# Mutating a minibinder against the pyocin activator protein PrtN

The target is the pyocin activator protein PrtN from Pseudomonas.

Target sequence: MQEHIEIETLASELEDDLVDRYGLMLGSTALWRELGYASHEAFRKAKQRGRIEVPLFDVPNRRGSFALSKEVATWIAKQRFAPAKQADAMQKEAH

Starting binder sequence: PRTEFEEAVITVMRNARQKGYSPRTIFKIGLAVWVFLKREGDPEARAFDLAALRALFDEVMREELAQ

All structures and outcomes here are computed predictions, and none has been tested by experiment.

## Variant 1: A32V

Does A32V leave predicted binding better or worse than in the starting design?

Prediction: Far worse. The binder's A32, in helix 2, rests against the target's L24 and M25. With valine there, the binder cannot be placed reliably on the target. Valine adds two methyl groups close to the backbone, and this hydrophobic spot probably lacks room for them. The starting sequence remains the working design.

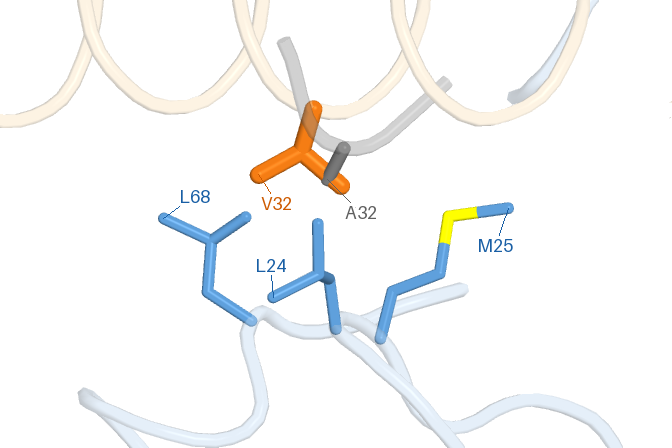
A32V beside the target's L24, M25 and L68, with the old side chain in gray, the new one in orange and target residues in blue. The close-ups each come from a single predicted structure, whose polar contacts are dashed; the text follows the consensus of the predictions, so the two can differ.

## Variant 2: V33T

Is the V33T variant expected to be a poorer binder than the working design?

Prediction: Yes, a poorer binder. The binder's V33, in helix 2, meets the target's M25 and V59, while threonine keeps only V59. New contacts from the binder's V12 and F36 do not make up the difference. Threonine has nearly the shape of valine, so the likely cost is a polar hydroxyl among hydrophobic neighbors.

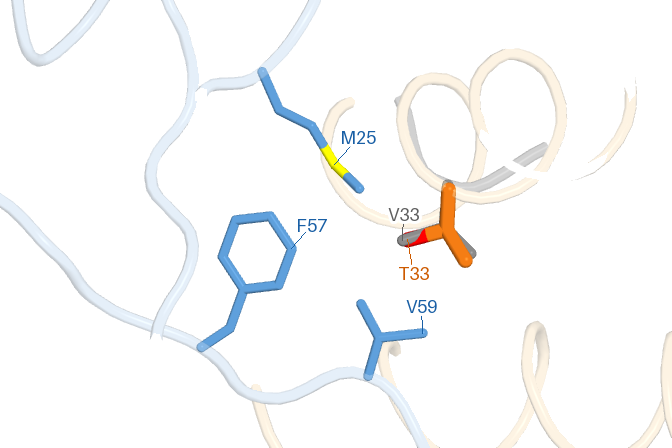
V33T with the target's M25, F57 and V59.

## Variant 3: K19G and I29G

Would the variant with K19G and I29G be predicted to bind more weakly than the working design, or more strongly?

Prediction: Much more weakly, most likely. The binder's K19, in helix 1, hydrogen bonds to the backbone of the target's L56. Its I29, in helix 2, lies against the target's F57 and L68. Glycines remove both side chains, and no dependable binding arrangement emerges. They may also loosen the helices, but the effects of the two mutations cannot be separated.

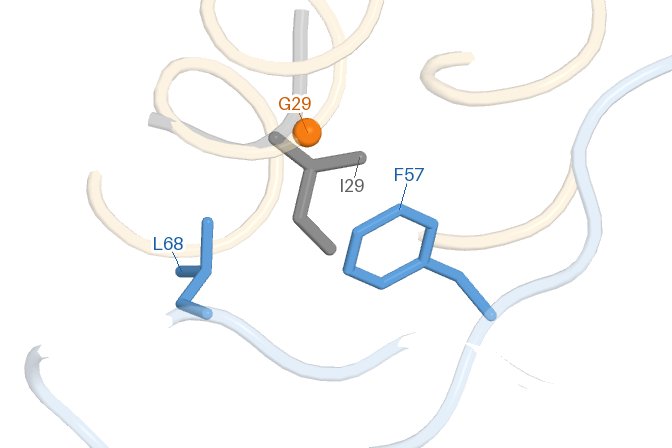
I29G near the target's F57 and L68, with the variant laid onto the earlier design's pose.

## Variant 4: F36M

Is F36M an upgrade over the working design for predicted binding?

Prediction: No, it is a downgrade. The binder's F36, in helix 2, sits against the target's M25, and methionine does too, so the contacts alone do not explain the drop. A broad, rigid ring may cover this surface better than a flexible chain.

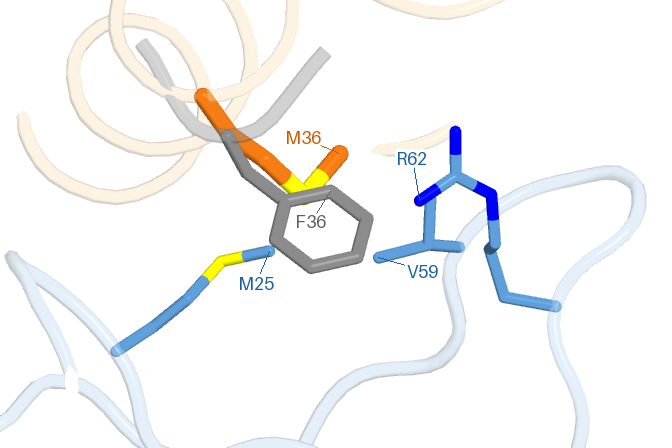
F36M with the target's M25, V59 and R62.

## Variant 5: L37W

Rank L37W against the working design: which is modelled to bind more strongly?

Prediction: The working design, by a wide margin. The binder's L37, in helix 2, only grazes the target's R62, yet with tryptophan the binder's placement becomes uncertain. The large indole ring may crowd the interface or disturb the binder's own packing.

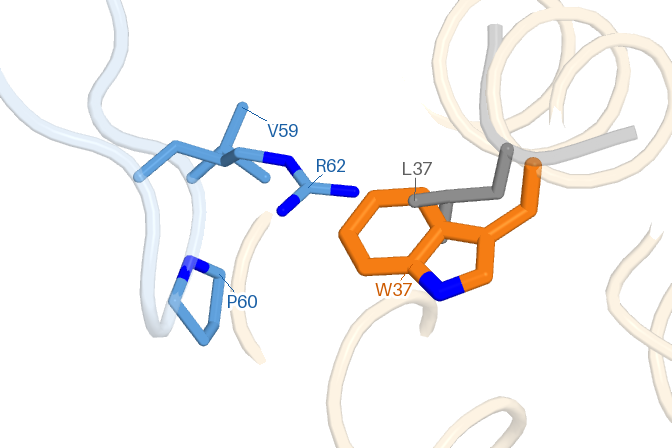
L37W with the target's V59, P60 and R62.

## Variant 6: K38L

Does K38L make predicted binding better or worse than in the working design?

Prediction: Worse. Neither lysine nor leucine at this helix 2 position keeps a consistent contact with the target, and the binder's F36 even gains one with the target's R62. The contacts leave this result unexplained, although trading a charged residue for a greasy one could affect the binder itself.

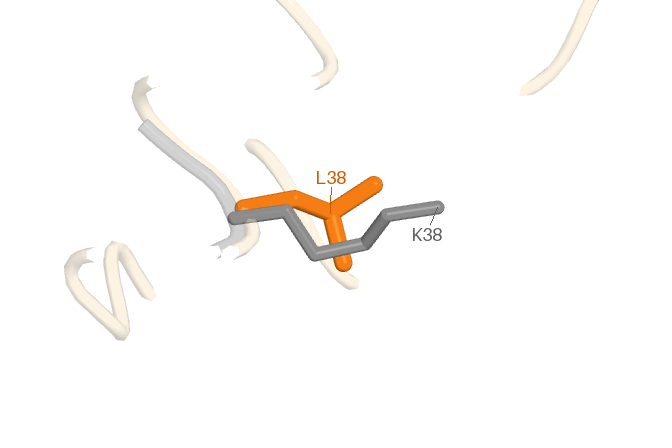
K38L, with no target residue near enough to be drawn.

## Variant 7: V12I and V35S

Do V12I and V35S make a poorer predicted binder than the working design?

Prediction: Yes, a far poorer one. The binder's V12, in helix 1, contacts the target's P60, and its V35, in helix 2, contacts the target's L24. The variant has no well-defined position on the target. Isoleucine adds bulk, while serine gives up hydrophobic surface, and either or both could be responsible.

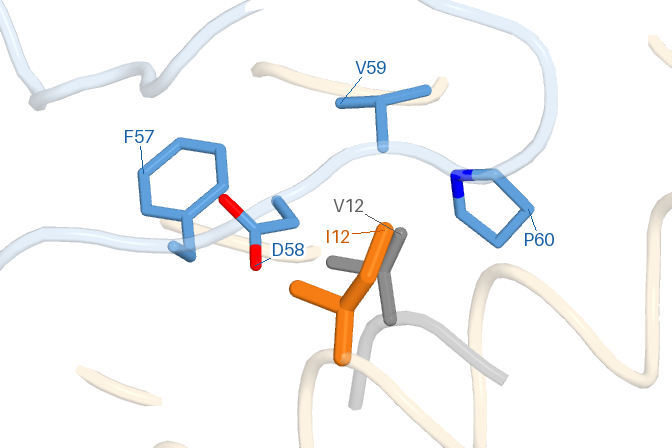
V12I with the target's F57, D58, V59 and P60.

## Variant 8: V12W and K19W

Would V12W with K19W be expected to bind more weakly than the working design, or more strongly?

Prediction: Far more weakly, in all likelihood. These helix 1 mutations replace the valine that meets the target's P60 and the lysine that bonds to the target's L56 backbone. The resulting complex is too uncertain to read contacts from. Two bulky rings may keep the helix from settling against the target, though neither is tested alone.

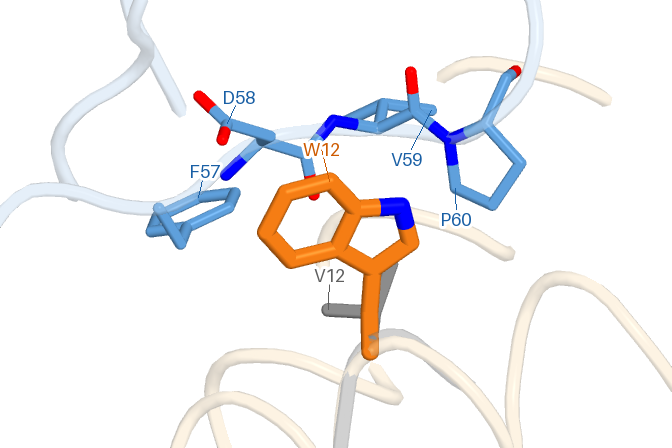
V12W near the target's F57, D58, V59 and P60, with the variant superimposed on the earlier design's pose.

## Variant 9: Y21V and F36A

Are Y21V and F36A together an upgrade over the working design?

Prediction: No, they are a downgrade in computed binding. The binder's Y21, in the loop after helix 1, leans on the target's P55 and hydrogen bonds to its L56 backbone. Valine does neither, and the binder's K19 also loses its bond to that backbone. Alanine at binder position 36 scarcely reaches the target's M25. Both aromatic rings appear useful, but their shares of the loss are unknown.

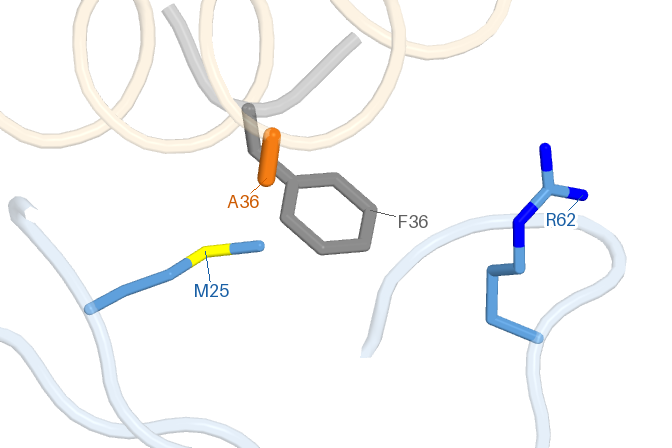
F36A with the target's M25 and R62.

## Variant 10: A32L and E40R

Which is predicted to bind more strongly, the variant with A32L and E40R or the working design?

Prediction: The working design, by far. The variant cannot be positioned with any certainty. Leucine brings bulk to the spot where the binder's A32 fits against the target's L24 and M25. Farther along helix 2, E40 forms a salt bridge with the target's R62, which arginine would be expected to repel. Crowding would agree with A32V, but the charge reversal may also contribute.

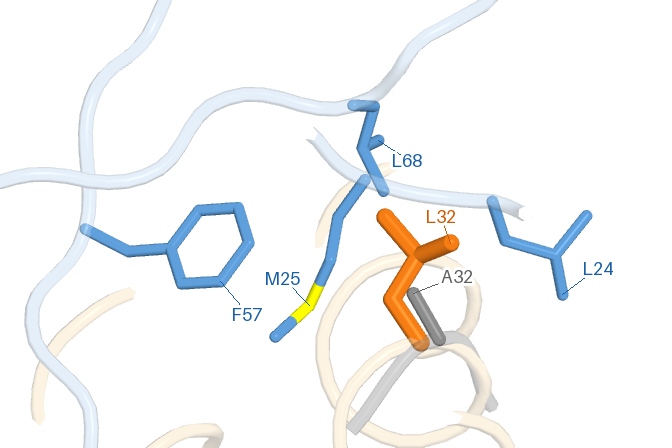
A32L near the target's L24, M25, F57 and L68, with the variant overlaid on the earlier design's pose.

## Variant 11: K19I

Does K19I leave modelled binding better or worse than in the working design?

Prediction: Far worse. Isoleucine's side chain cannot make the lysine's hydrogen bond to the target's L56 backbone, and it finds no lasting contact in exchange. The binder's Y21 gains packing against that same target residue, without rescuing the variant. Binder position 19 seems to call for a long side chain with a polar tip.

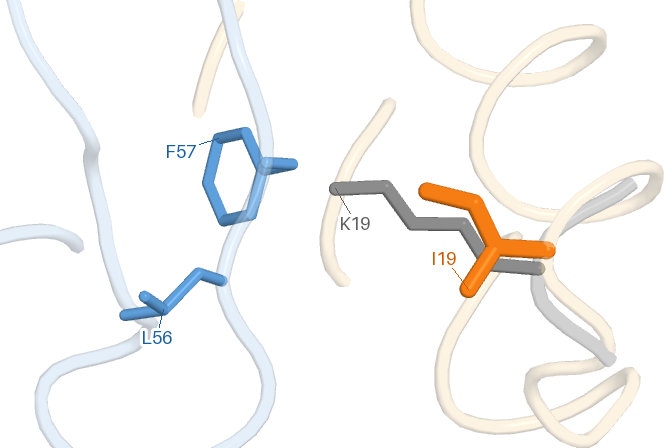
K19I with the target's L56 and F57.

## Variant 12: K19E

Is the K19E variant a poorer predicted binder than the working design?

Prediction: Yes, poorer. Glutamate also loses the bond to the target's L56 backbone, while the binder's V12 gains contact with the target's V59. A carboxylate cannot donate a hydrogen bond to a backbone carbonyl as lysine can. The penalty is smaller than with isoleucine, perhaps because glutamate better suits an exposed helical position.

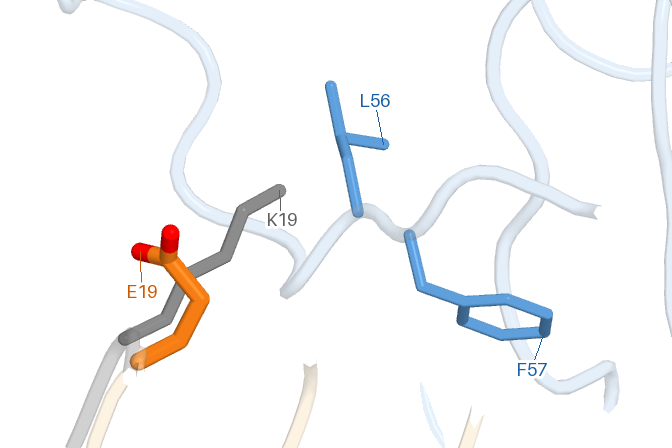
K19E with the target's L56 and F57.

## Variant 13: V12A and V35D

Would V12A with V35D be expected to bind more weakly than the working design, or more strongly?

Prediction: More strongly, most likely. Where the binder's V12 rests on the target's P60, alanine only brushes the target's D58 and P60. Aspartate at binder position 35 keeps valine's contact with the target's L24 and adds a hydrogen bond to its backbone. The binder's Y21 gains packing with the target's L56, and its F36 with the target's R62 and F66.

A smaller residue may let the binder settle closer, and the new bond may help, but neither mutation is isolated. Both are carried into the working design.

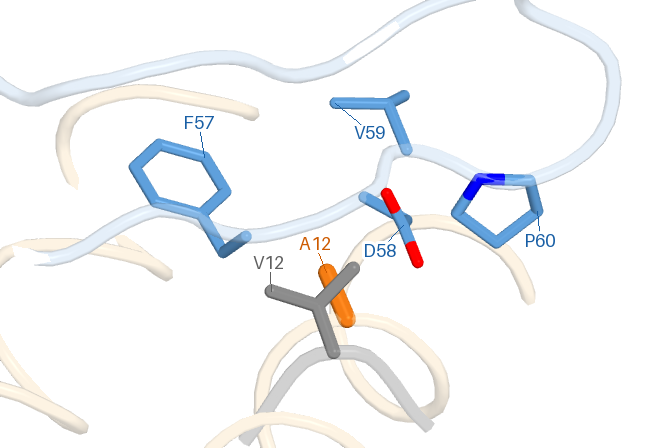
V12A with the target's F57, D58, V59 and P60.

## Variant 14: K19L and T25W

Is K19L with T25W an upgrade over the working design for predicted binding?

Prediction: No, it is a steep downgrade. Leucine removes the amino group that bonds to the target's L56 backbone. Tryptophan replaces the binder's small T25, in helix 2, which lightly touches the target's L68. No trustworthy complex results. The earlier mutations at binder position 19 make K19L a suspect, though the added bulk may matter too.

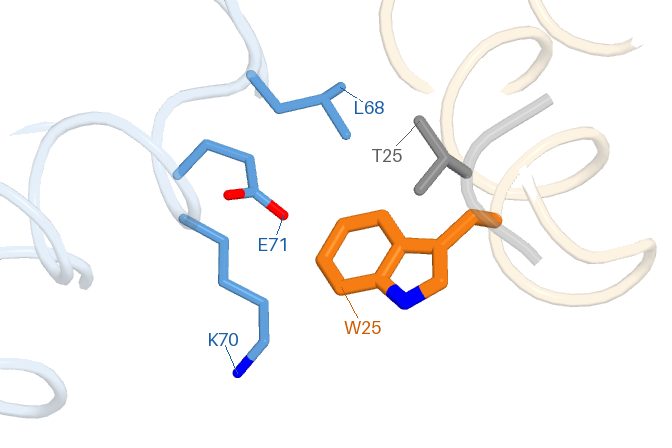
T25W with the target's L68, K70 and E71.

## Variant 15: L31A and E40M

Rank L31A with E40M against the working design: which has the stronger predicted binding?

Prediction: The working design. The binder's L31, in helix 2, lies against the target's L24, which alanine hardly reaches. Methionine at binder position 40 reduces the salt bridge with the target's R62 to a glancing contact. Either the lost hydrophobic cover or the lost charge pair could account for the decline.

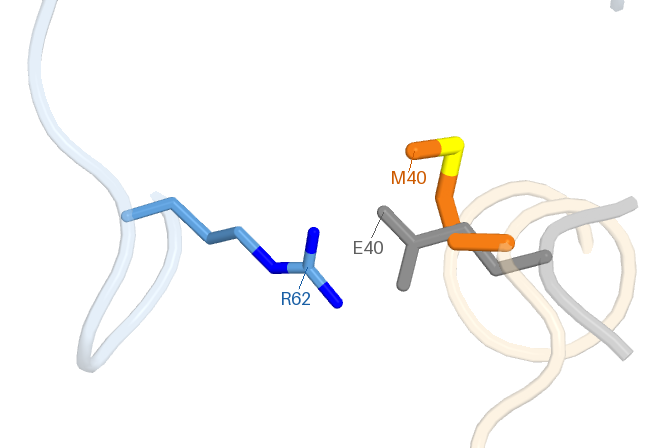
E40M with the target's R62.

## Variant 16: K28G

Does K28G make predicted binding better or worse than in the working design?

Prediction: Better. The binder's K28, in helix 2, contacts the target's L68 but holds a positive charge near the target's K70. Glycine gives up most of that contact and removes the charge, and the binder's T25 gains a hydrogen bond to the target's E71.

There are losses as well. The binder's D35 no longer bonds to the target's L24 backbone, and its F36 and R39 part from the target's F66 and G23, respectively. Relief from repulsion, together with the new bond, plausibly outweighs these. K28G joins V12A and V35D in the working design.

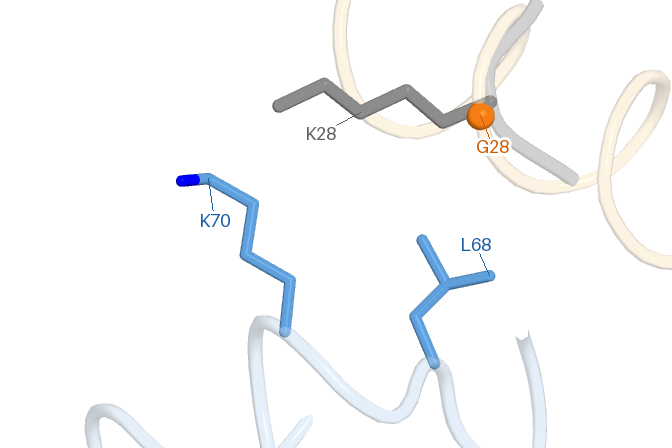
K28G with the target's L68 and K70.

## Variant 17: A8D

Is the A8D variant expected to be a poorer binder than the working design?

Prediction: No, a roughly equivalent one. The binder's A8, in helix 1, sits against the target's P60, and aspartate keeps that contact. Its charge gains no partner and may simply face solvent. The working design keeps alanine.

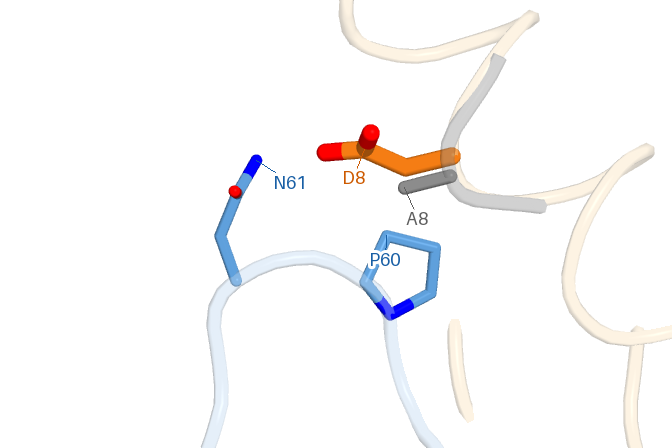
A8D with the target's P60 and N61.

## Variant 18: T25W

Would T25W alone be predicted to bind more weakly than the working design, or more strongly?

Prediction: Much more weakly, most likely. Tryptophan trades threonine's hydrogen bond to the target's E71 for packing across the target's P55, F57, L68 and E71, and the binder's V33, D35 and R39 also gain interactions. However, the binder's A8 loses the target's P60, its K19 loses the bond to the target's L56, and its Y21 loses the target's P55. The ring seems to wedge helix 1 and the loop out of place, at a cost its new contacts do not repay.

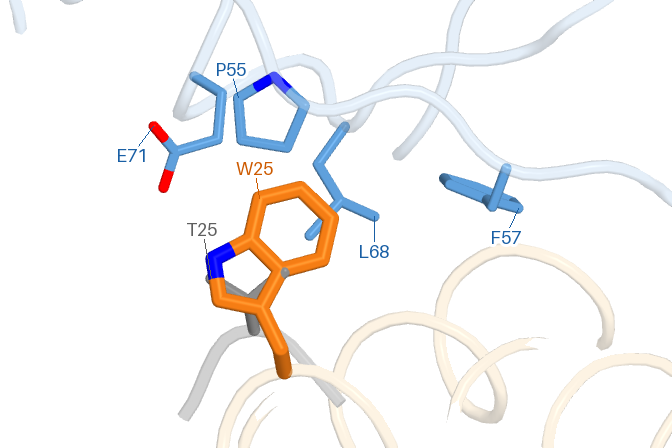
T25W with the target's P55, F57, L68 and E71.

## Variant 19: E4R and A8D

Is E4R with A8D an upgrade over the working design for predicted binding?

Prediction: No, it is a sideways move. At binder position 4, in helix 1, glutamate and arginine both just skim the target's N61. Aspartate at position 8 again preserves the contact with the target's P60. This edge of the interface appears tolerant of charge changes, and neither mutation is kept.

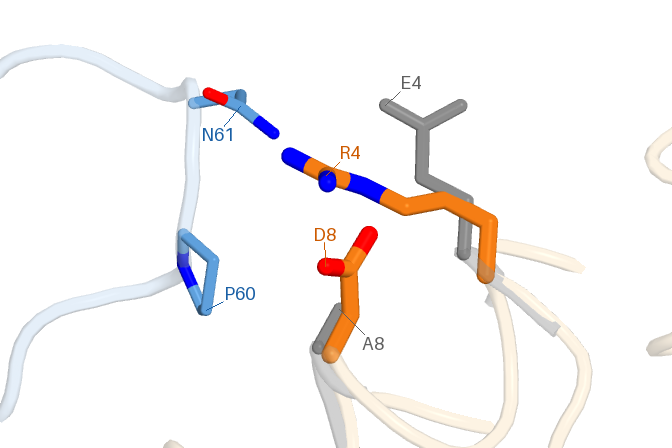
E4R and A8D with the target's P60 and N61.

## The resulting design

The best design carries V12A, K28G and V35D. It is predicted to bind far better than the starting design, and its interface is modelled with confidence.

Final binder sequence: PRTEFEEAVITAMRNARQKGYSPRTIFGIGLAVWDFLKREGDPEARAFDLAALRALFDEVMREELAQ

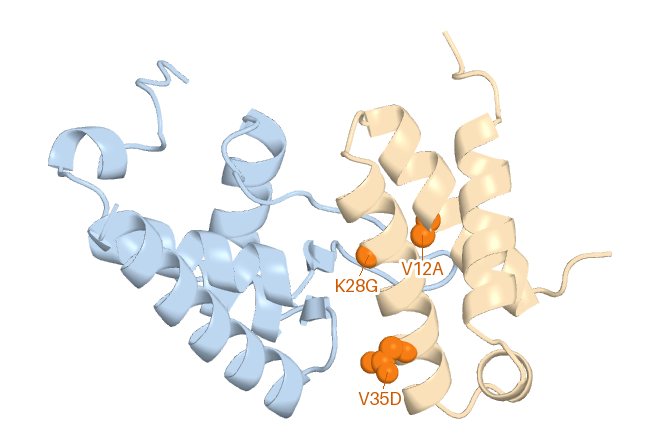
The whole final complex, with the target in pale blue, the binder in pale orange and the side chains that differ from the start as orange spheres.

## What PrtN wants from a binder

The predictions favor a closely fitted hydrophobic face on binder helix 2. The binder's I29 meets the target's F57 and L68, its L31 and A32 cover the target's L24, and its V33 meets the target's V59. The binder's A32 and F36 also contact the target's M25. Alanine fares better than valine at binder position 32, valine better than threonine at 33, and phenylalanine better than methionine at 36.

Around that face, they favor matched polar groups. The binder's K19 and Y21 hydrogen bond to the target's L56 backbone, its T25 bonds to the target's E71, and its E40 pairs with the target's R62. Alanine at binder position 12 and aspartate at 35 are favored as a pair. Glycine beats lysine at 28, probably because of the target's nearby K70. The binder's A8 and T11 rest on the target's P60, and binder positions 4 and 8 tolerate the charges tried.

The predictions argue against extra bulk at binder positions 25, 32 and 37, against leucine at 38, and against replacing the binder's K19. Above all, they favor side chains that fit the hydrophobic surface while leaving the hydrogen bonds to the target's L56 backbone in place.